The binder covered a patch of the target, a DUF402 domain-containing protein from Chloroflexota, built mainly from β-strands. Aromatic and aliphatic side chains lined the strands, and the neighbouring loops mixed charged residues with hydrophobic ones.

Target sequence: MRQFTIIKRDAASQEQLRYSGVLHQQTAEYLCIDARFELADRDLGYIQLRQGDHFREWFYFGRWYNIFRVGDAQSGALKGWYCNITRPPRLGVQQIMADDLCLDLFVYPDGRALLLDEAEFAQLAISMNERAAARQAVAELRRMVARRQPPFDEISAAIRGRGGSPAPAH

Starting sequence of the helical, 68-residue minibinder: MERREKIRELLRLAREMVRNGIPLAPSFVYVLIEAGHRPTEAAFSSLTDDDLDRLIESARSALRRARQ

Here is the predicted structure of the unmutated complex.
């Protein structure tokens, strides 16, 4: 199994953490890795994580977002998508790095979307051009969801779940 | 080791791993997403004692391997 290192930096380009995932696919458009949630069950409100839940993570070259699909540990059933707003990633030798801009969009299996951490995003010291790019990324994600474009092609209109609070913890 | 001390130790270890370019377990990322993507005491305060022990041992093991 081929490992990739994912390097998260903050908006000041300071490394906050790095982790490893298993390479699933690399194309001209993205790097896709697999990882698992290995801690005890956690309820985040908008999603309930179980130990062993599968994370499939797309890091798109030239785009201001990545997308994490979360699947149930045993059945593989879709729990939702976690979309992080970032500066475009930089690919290295078995590494990929991006600067996180705090803003996140959670997409439920039925296609409802929850925008997270707006207050933290509002406080970032970034340029007006970067603010516009981040907002355009959110708008693009919402269009992809509405059109069920991959990786949102699993959206089912038959599922009408209630999400958690739109105001996440810090 | 008491719970508060575990939280502080995990934070110290996580920062040391970042300083040395050593990857964390992926579960750190998923915990930190909720807390604004930063390794802080607040971010780790929601973990169970068993998860704190698990992450501490994982971090210590990774640091030991990096010194060999």
């Amino acid at each position: 199994m081929r490992q990739f290192t994912i390097i998260k930096r903050d908006a000041a380009s300071q490394e906050q953490l790095r982790y490893s995932g298993v390479l699933h696919q690399q194309t001209a458009e993205y790097l896709c890795i697999d990882a698992r949630f290995e801690l005890a069950d956690r309820d985040l409100g908008y999603i309930q994580l179980r130990q062993g839940d599968h994370f499939r993570e797309w890091f798109y070259f030239g785009r201001w977002y990545n997308i994490f699909r979360v699947g149930d540990a045993q059945s593989g059933a879709l729990k939702g998508w976690y979309c992080n707003i970032t500066r475009p990633p930089r690919l290295g030798v078995q590494q990929i790095m991006a600067d996180d801009l705090c803003l996140d969009l959670f997409v439920y299996p039925d296609g409802r979307a929850l925008l997270l951490d707006e207050a933290e995003f509002a406080q970032l010291a970034i340029s007006m051009n970067e603010r516009a790019a981040a907002r355009q990324a959110v708008a693009e994600l919402r269009r992809m969801v509405a059109r069920r474009q991959p990786p949102f092609d699993e959206i089912s209109a038959a599922i009408r779940g209630r999400g958690g609070s739109p105001a996440p913890a810090h | 080791m008491e719970r508060r001390e575990k939280i502080r130790e995990l934070l110290r270890l996580a920062r040391e791993m970042v300083r040395n370019g050593i990857p964390l377990a992926p579960s750190f990322v998923y915990v930190l997403i909720e807390a604004g993507h930063r390794p802080t005491e607040a971010a780790f305060s929601s973990l169970t004692d068993d998860d704190l022990d698990r992450l501490i041992e994982s971090a210590r093991s990774a640091l030991r391997r990096a010194r060999q």

All structures and binding changes described here are computational predictions, not experimental observations.

The binder's second helix lay against the strands, with its Y30 among target F37, F55 and F68 and hydrogen-bonded to target E57. In the preceding loop, binder L24 paired backbone to backbone with target R18, while binder D51 and L55, on the fourth helix, rested on target L39. Each step altered the parent sequence, meaning the best design up to that point, and was compared with it.

## Step 1: E34A and S46L

Incorporating E34A and S46L reduced the predicted affinity. Binder E34 had formed a salt bridge with target R42 and leaned on target L44; alanine kept only the L44 contact. Binder S46, in a loop, had hydrogen-bonded to the same arginine, which leucine did through its backbone. Removing polar side chains beside a charge may have hurt, as may shortening residue 34, but the effects could not be separated. Both substitutions were dropped.

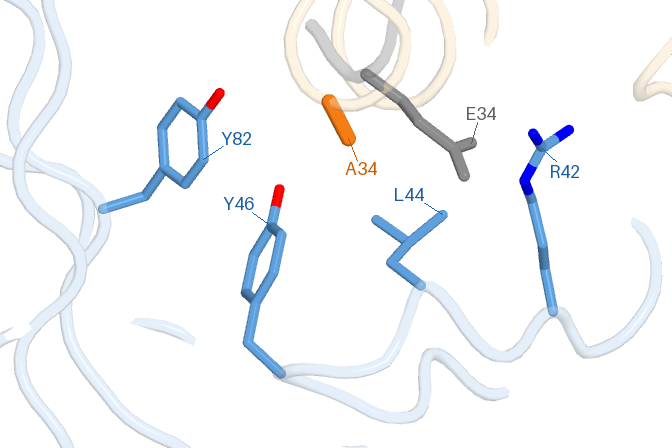
E34A near target R42, L44, Y46 and Y82, with the old side chain in gray, the new one in orange and target residues in blue. These views use one predicted model apiece and draw its polar contacts as dashes; the description keeps to bonds found in a majority of the models.

## Step 2: I22R, V29I and Y30H

With I22R, V29I and Y30H on the binder, computed affinity decreased, and the parent sequence stood. The variant could not be placed reliably, leaving only the old contacts to reason from. Binder I22 had grazed target R18, binder V29 had rested on target L17 and Y19, and binder Y30 had occupied the aromatic cluster. A smaller, more polar histidine plausibly suited that cluster less well, though it was not tested alone.

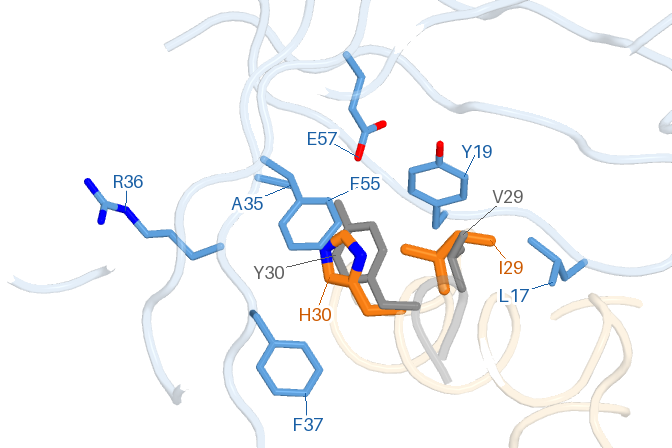
Y30H and V29I with target L17, Y19, F37, F55 and E57.

## Step 3: V29H, I33V and R54M

Carrying V29H, I33V and R54M, the modelled complex appeared far less stable, had no dependable geometry, and was discarded. Histidine put a bulkier, polar ring where binder V29 had met target L17 and Y19, and valine trimmed binder I33, which had touched target Y82. Either could have unseated the second helix. Binder R54 had only brushed target residues 38 to 40.

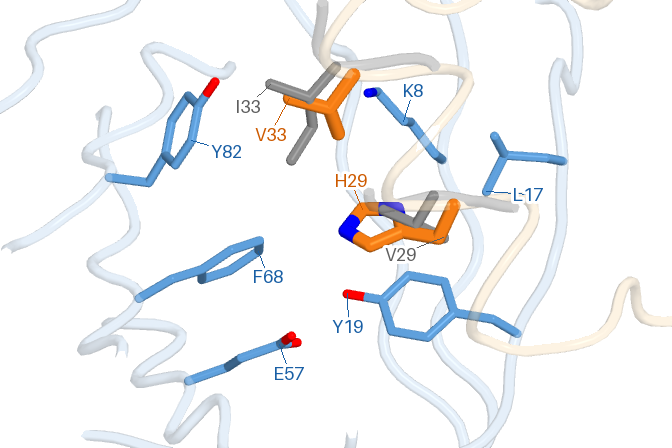
V29H and I33V with target L17, Y19, F68 and Y82.

## Step 4: L24I

L24I was evaluated for its effect on binding, and the prediction was favorable. Both residues made the same backbone hydrogen bond with target R18, so the contacts did not explain the gain. Isoleucine is β-branched and prefers an extended backbone, which may have steadied this loop against the target's strand. L24I entered the parent sequence.

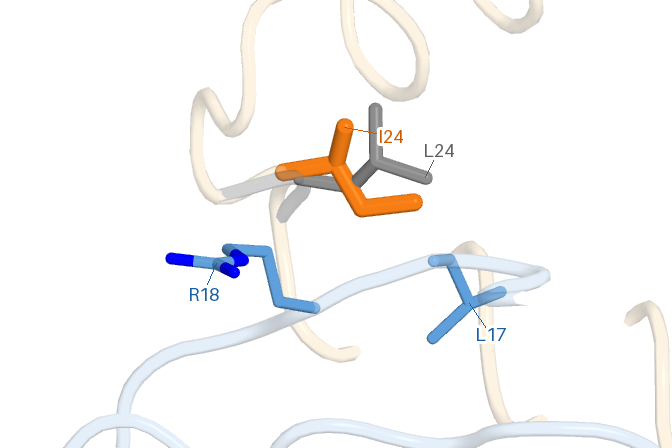
L24I beside target L17 and R18.

## Step 5: P23I, P26H and G36K

Under P23I, P26H and G36K, predicted binding was far worse, with no trustworthy placement, and none was kept. Binder P23 had lain against target R18 and Y19, and binder P26 against target Y19 and A35; binder G36 had hardly reached target E120. Replacing prolines and a glycine changes backbone preferences as well as bulk, so both ends of the second helix may have been disturbed.

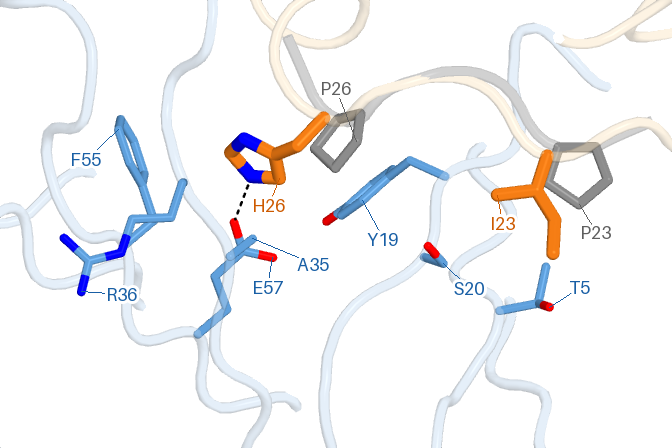
P26H and P23I with target Y19, S20, A35 and R36.

## Step 6: G36Y, S46Q and L55W

The variant with G36Y, S46Q and L55W showed much poorer computed binding and was set aside. Every replacement was larger: at the binder's glycine near target E120, its serine bonded to target R42, and its leucine against target L39. Crowding was a reasonable suspicion, but there was no reliable structure in which to locate it.

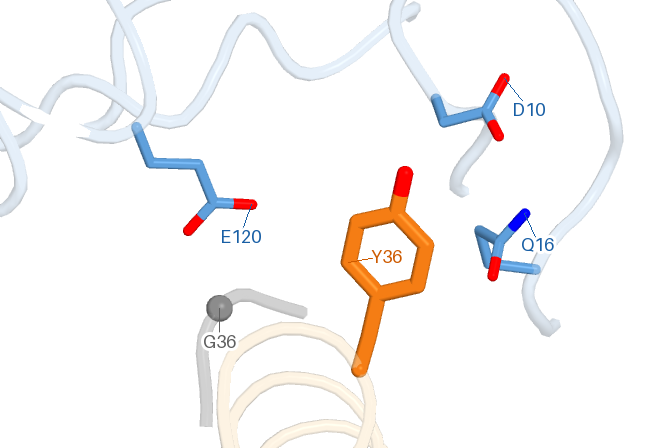
G36Y laid onto the earlier design's pose, near target D10, Q16 and E120.

## Step 7: A25V, H37Q and L55I

Introducing A25V, H37Q and L55I sharply lowered the expected affinity, so the parent sequence stayed. Binder H37 had sat against target K8 and D100 and hydrogen-bonded to target D104. Binder A25 had skimmed target Y19, and binder L55 had contacted target L39. Losing the histidine ring or adding β-branches could have spoiled the fit, but the variant's position was too uncertain to tell.

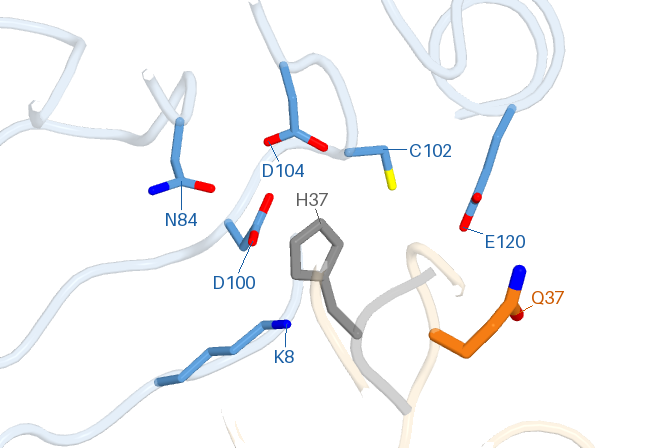
H37Q among target K8, D100, C102 and D104.

## Step 8: G21P and I33L

With G21P and I33L, modelled affinity fell below that of the parent sequence, and neither was retained. The contacts gave no reason. Proline pressed on target R18, which glycine had only grazed; leucine kept the packing on target Y82 and added a backbone hydrogen bond to it; and binder H37 reached target C102. Proline may have strained a turn better suited to glycine, since extra contacts need not repay a conformational cost.

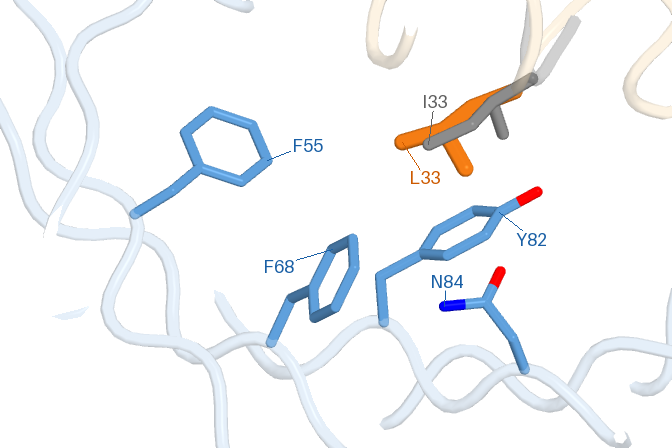
I33L with target F55, F68, Y82 and N84.

## Step 9: S46D

With S46D alone, the complex was predicted to be less stable, and the parent sequence kept its serine. A hydrogen bond to target R42 became a salt bridge, which would not itself explain a loss. A carboxylate is costly to strip of water, however, and pairing with the arginine may not have covered that cost in this setting.

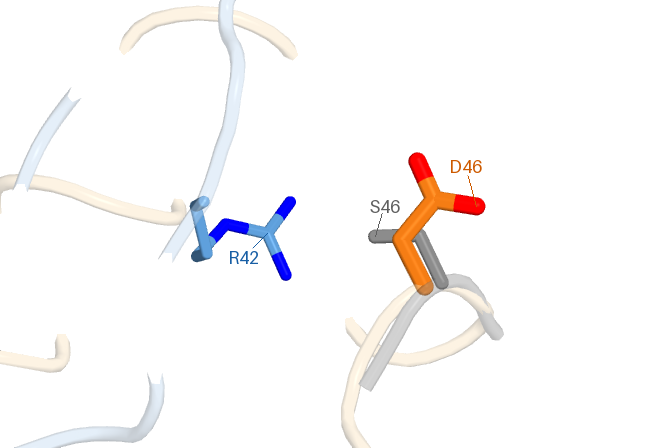
S46D beside target R42.

## Step 10: P23E, P26H and G36Y

When P23E, P26H and G36Y were evaluated, the predicted effect on binding was strongly unfavorable. No convincing complex emerged, and the set was rejected. As in step 5, the binder lost the prolines that had met target R18, Y19 and A35, along with the glycine near target E120. The repeat suggested that something in this group mattered, without singling out the shared P26H.

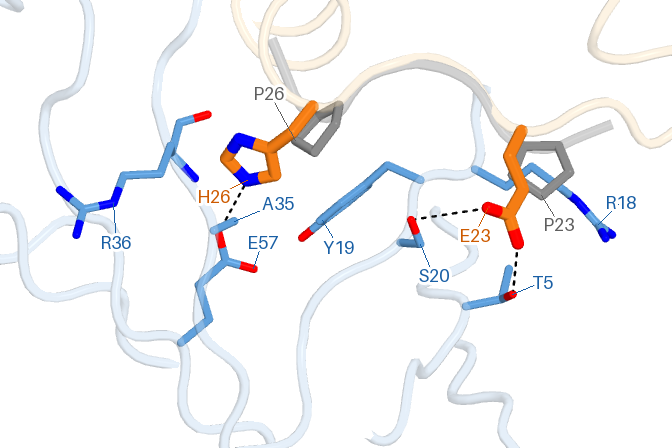
P26H and P23E with target R18, Y19, S20 and A35.

## Step 11: V29A, F44V and S46D

Under V29A, F44V and S46D, computed binding was better, and all three joined the parent sequence. Binder A29 kept target Y19 but released target L17, binder D46 formed its salt bridge with target R42, and binder residue 44, in the third helix, made no lasting target contact in either form.

Nearby, binder S27 gained a hydrogen bond to the backbone of target R36, binder I33 reached target K8, binder Y30 exchanged target F37 for Y19, and binder P26 lost target Y19. The smaller side chains may have let the second helix settle differently. Because S46D alone had been unfavorable, the gain presumably depended on V29A, F44V or both.

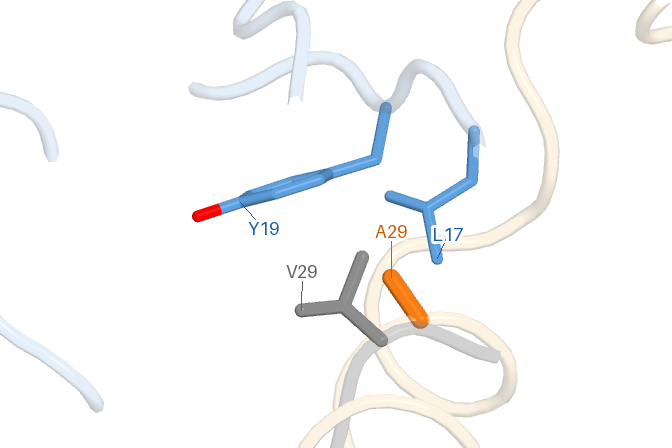
V29A beside target L17 and Y19.

## Step 12: I24M, L32Q and H37G

The variant with I24M, L32Q and H37G showed far poorer predicted binding, lacked a settled orientation, and was dropped. Methionine removed the β-branch where the binder's backbone paired with target R18, and glutamine put an amide where binder L32 had met the hydrophobic target L17. Binder H37 no longer had a consistent partner on the target, though glycine could have loosened its loop. Any of these might have contributed.

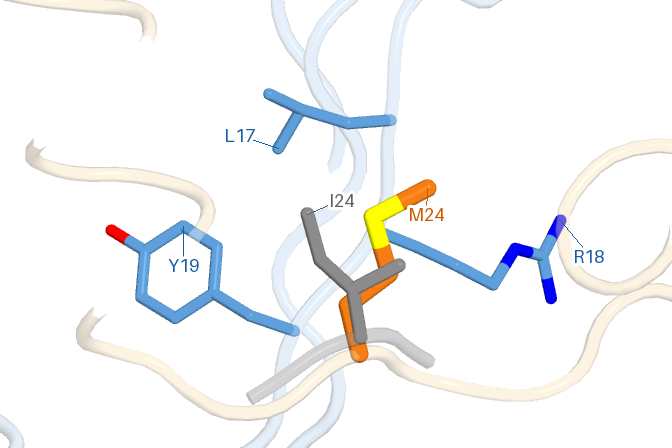
I24M with target L17, R18 and Y19.

## Step 13: P26A, L47F and D51H

Incorporating P26A, L47F and D51H greatly reduced the modelled affinity, and none went forward. Binder P26 had touched target A35, and binder L47 had lain at the fringe of target L39 and R42. Binder D51 had rested on target L39 and A40 and hydrogen-bonded to the latter's backbone. Aspartate suits backbone amides well and histidine may have been a poor stand-in, but no credible complex was available to check.

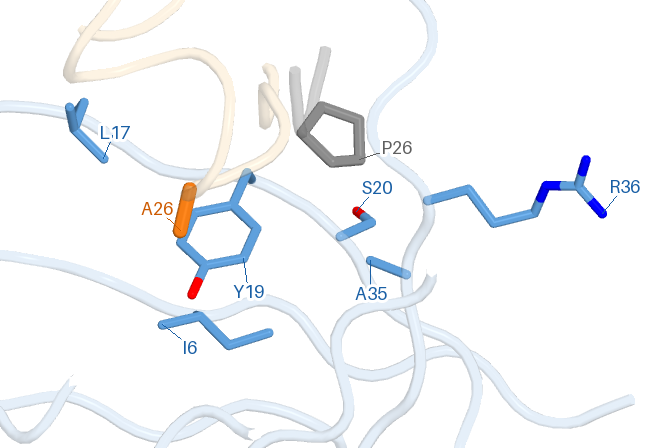
P26A laid onto the earlier design's pose, near target Y19, S20, A35 and R36.

## Step 14: Y30H, V31D and I33L

With Y30H, V31D and I33L on the binder, predicted affinity dropped steeply; the binding mode was unresolved and the parent sequence stood. Binder Y30 had nestled against target Y19, F55 and F68 while bonding to target E57. Binder V31 had touched target R42, and binder I33 target K8. Suspicion again fell on losing the tyrosine, although aspartate, a poor helix former, could also have hurt despite the nearby arginine.

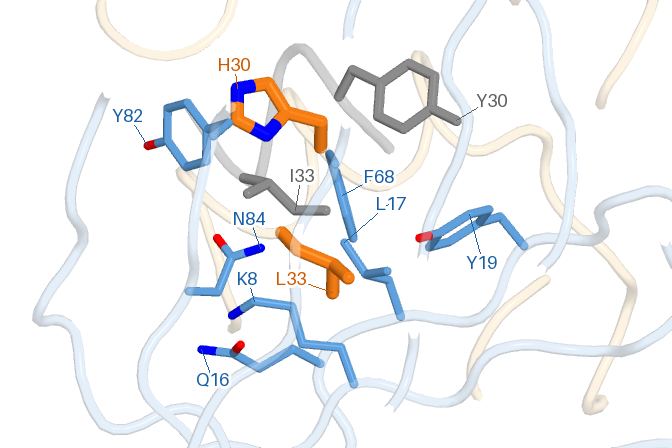
Y30H and I33L laid onto the earlier design's pose, with target K8, Y19, F68 and Y82.

## Step 15: V18N and L47I

Carrying V18N and L47I, the computed complex appeared much less stable, and both were discarded. Binder V18, in the first helix, had leaned on target E15 and Q16, whereas binder L47 had scarcely met target L39 and R42. Polar asparagine or a reshaped residue 47 might have upset the binder's own packing. With no firm placement, the contacts left so large a loss unexplained.

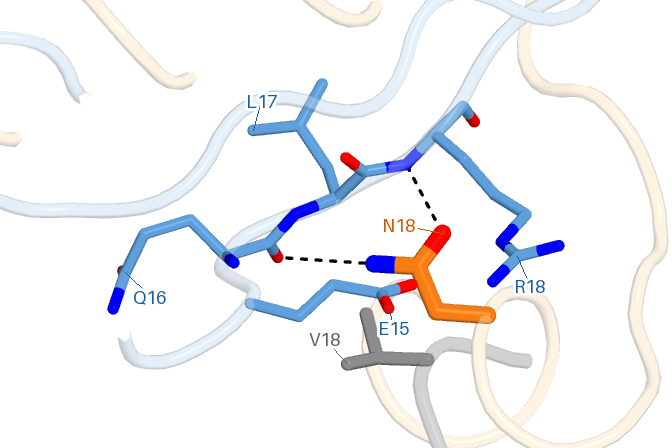
V18N with target E15, Q16, L17 and R18.

## Step 16: S27F and T48K

S27F and T48K were assessed together, and the prediction for binding was very unfavorable, so neither was adopted. Binder S27 had tucked against target F37 and L39, hydrogen-bonding to the backbone of target R36 and E38; binder T48 had only brushed target A40. Phenylalanine needs much more room and has no hydroxyl, making it the likelier cause, though it was not isolated and the new arrangement was uncertain.

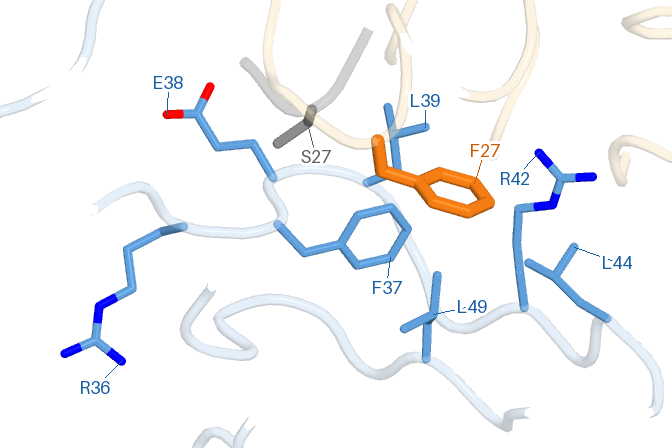
S27F with target R36, F37, E38 and L39.

## Step 17: E34M and P39T

Under E34M and P39T, predicted binding improved, and both were carried forward. In the parent sequence, binder E34 had touched target L44 but no longer held its original salt bridge. Methionine packed against target L44, Y46, F55 and Y82, with a backbone hydrogen bond to that Y46. Binder Y30 regained target F37, binder I33 traded target K8 for Y19 and F68, and binder V18 lost target Q16.

A long, flexible, nonpolar chain plausibly suited this largely aromatic site better than a carboxylate or the short alanine of step 1. Binder residue 39 had no persistent target contact before or after, but P39T could have helped through the shape of its loop.

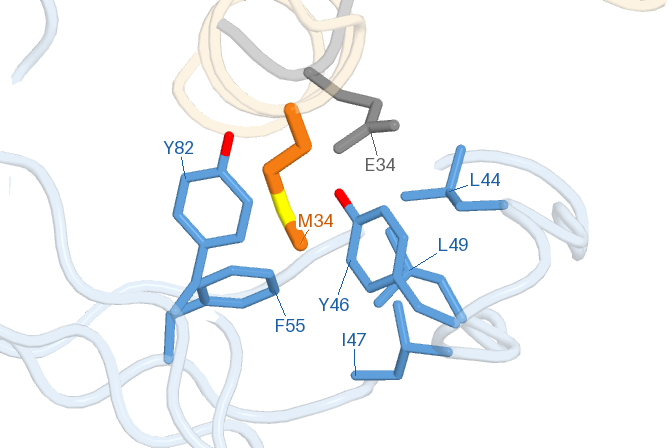
E34M among target L44, Y46, F55 and Y82.

## The final design

The best design came from step 17 and carried L24I, V29A, E34M, P39T, F44V and S46D. It was predicted to bind far better than the starting design, with a confidently modelled interface.

Final sequence: MERREKIRELLRLAREMVRNGIPIAPSFAYVLIMAGHRTTEAAVSDLTDDDLDRLIESARSALRRARQ

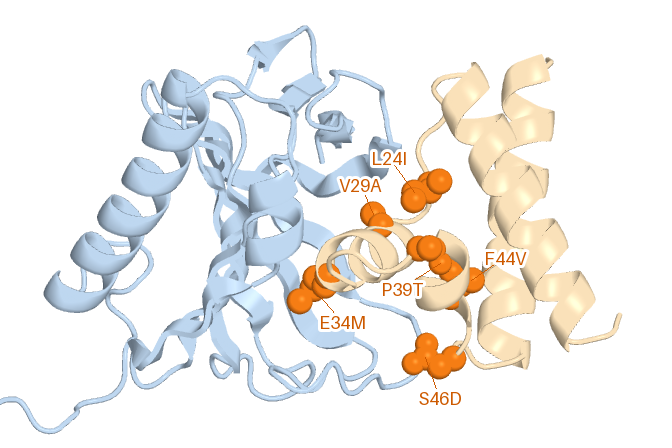
The whole final complex, with the target in pale blue, the binder in pale orange and side chains that differ from the start as orange spheres.

The predictions favored a binder whose second helix laid mostly uncharged side chains on the target's aromatic surface. On the binder, that meant a small hydrogen-bonding serine at 27, a small residue at 29, a tyrosine at 30 that both packed and bonded to target E57, aliphatic residues at 31 to 33, and a long nonpolar chain at 34. Around this core they favored β-branched I24 at the backbone pairing with target R18, along with keeping binder V18, P23, P26 and G36, and binder D51 and L55 against the target's L39 loop.

They disfavored variants with bulk at binder positions 26, 27, 29 or 36, histidine at 30, or polar replacements at 18, 31 and 32, and a new salt bridge to target R42 was not enough by itself. Only L24I and S46D were tested singly, so the other preferences remained inferences from substitutions made together.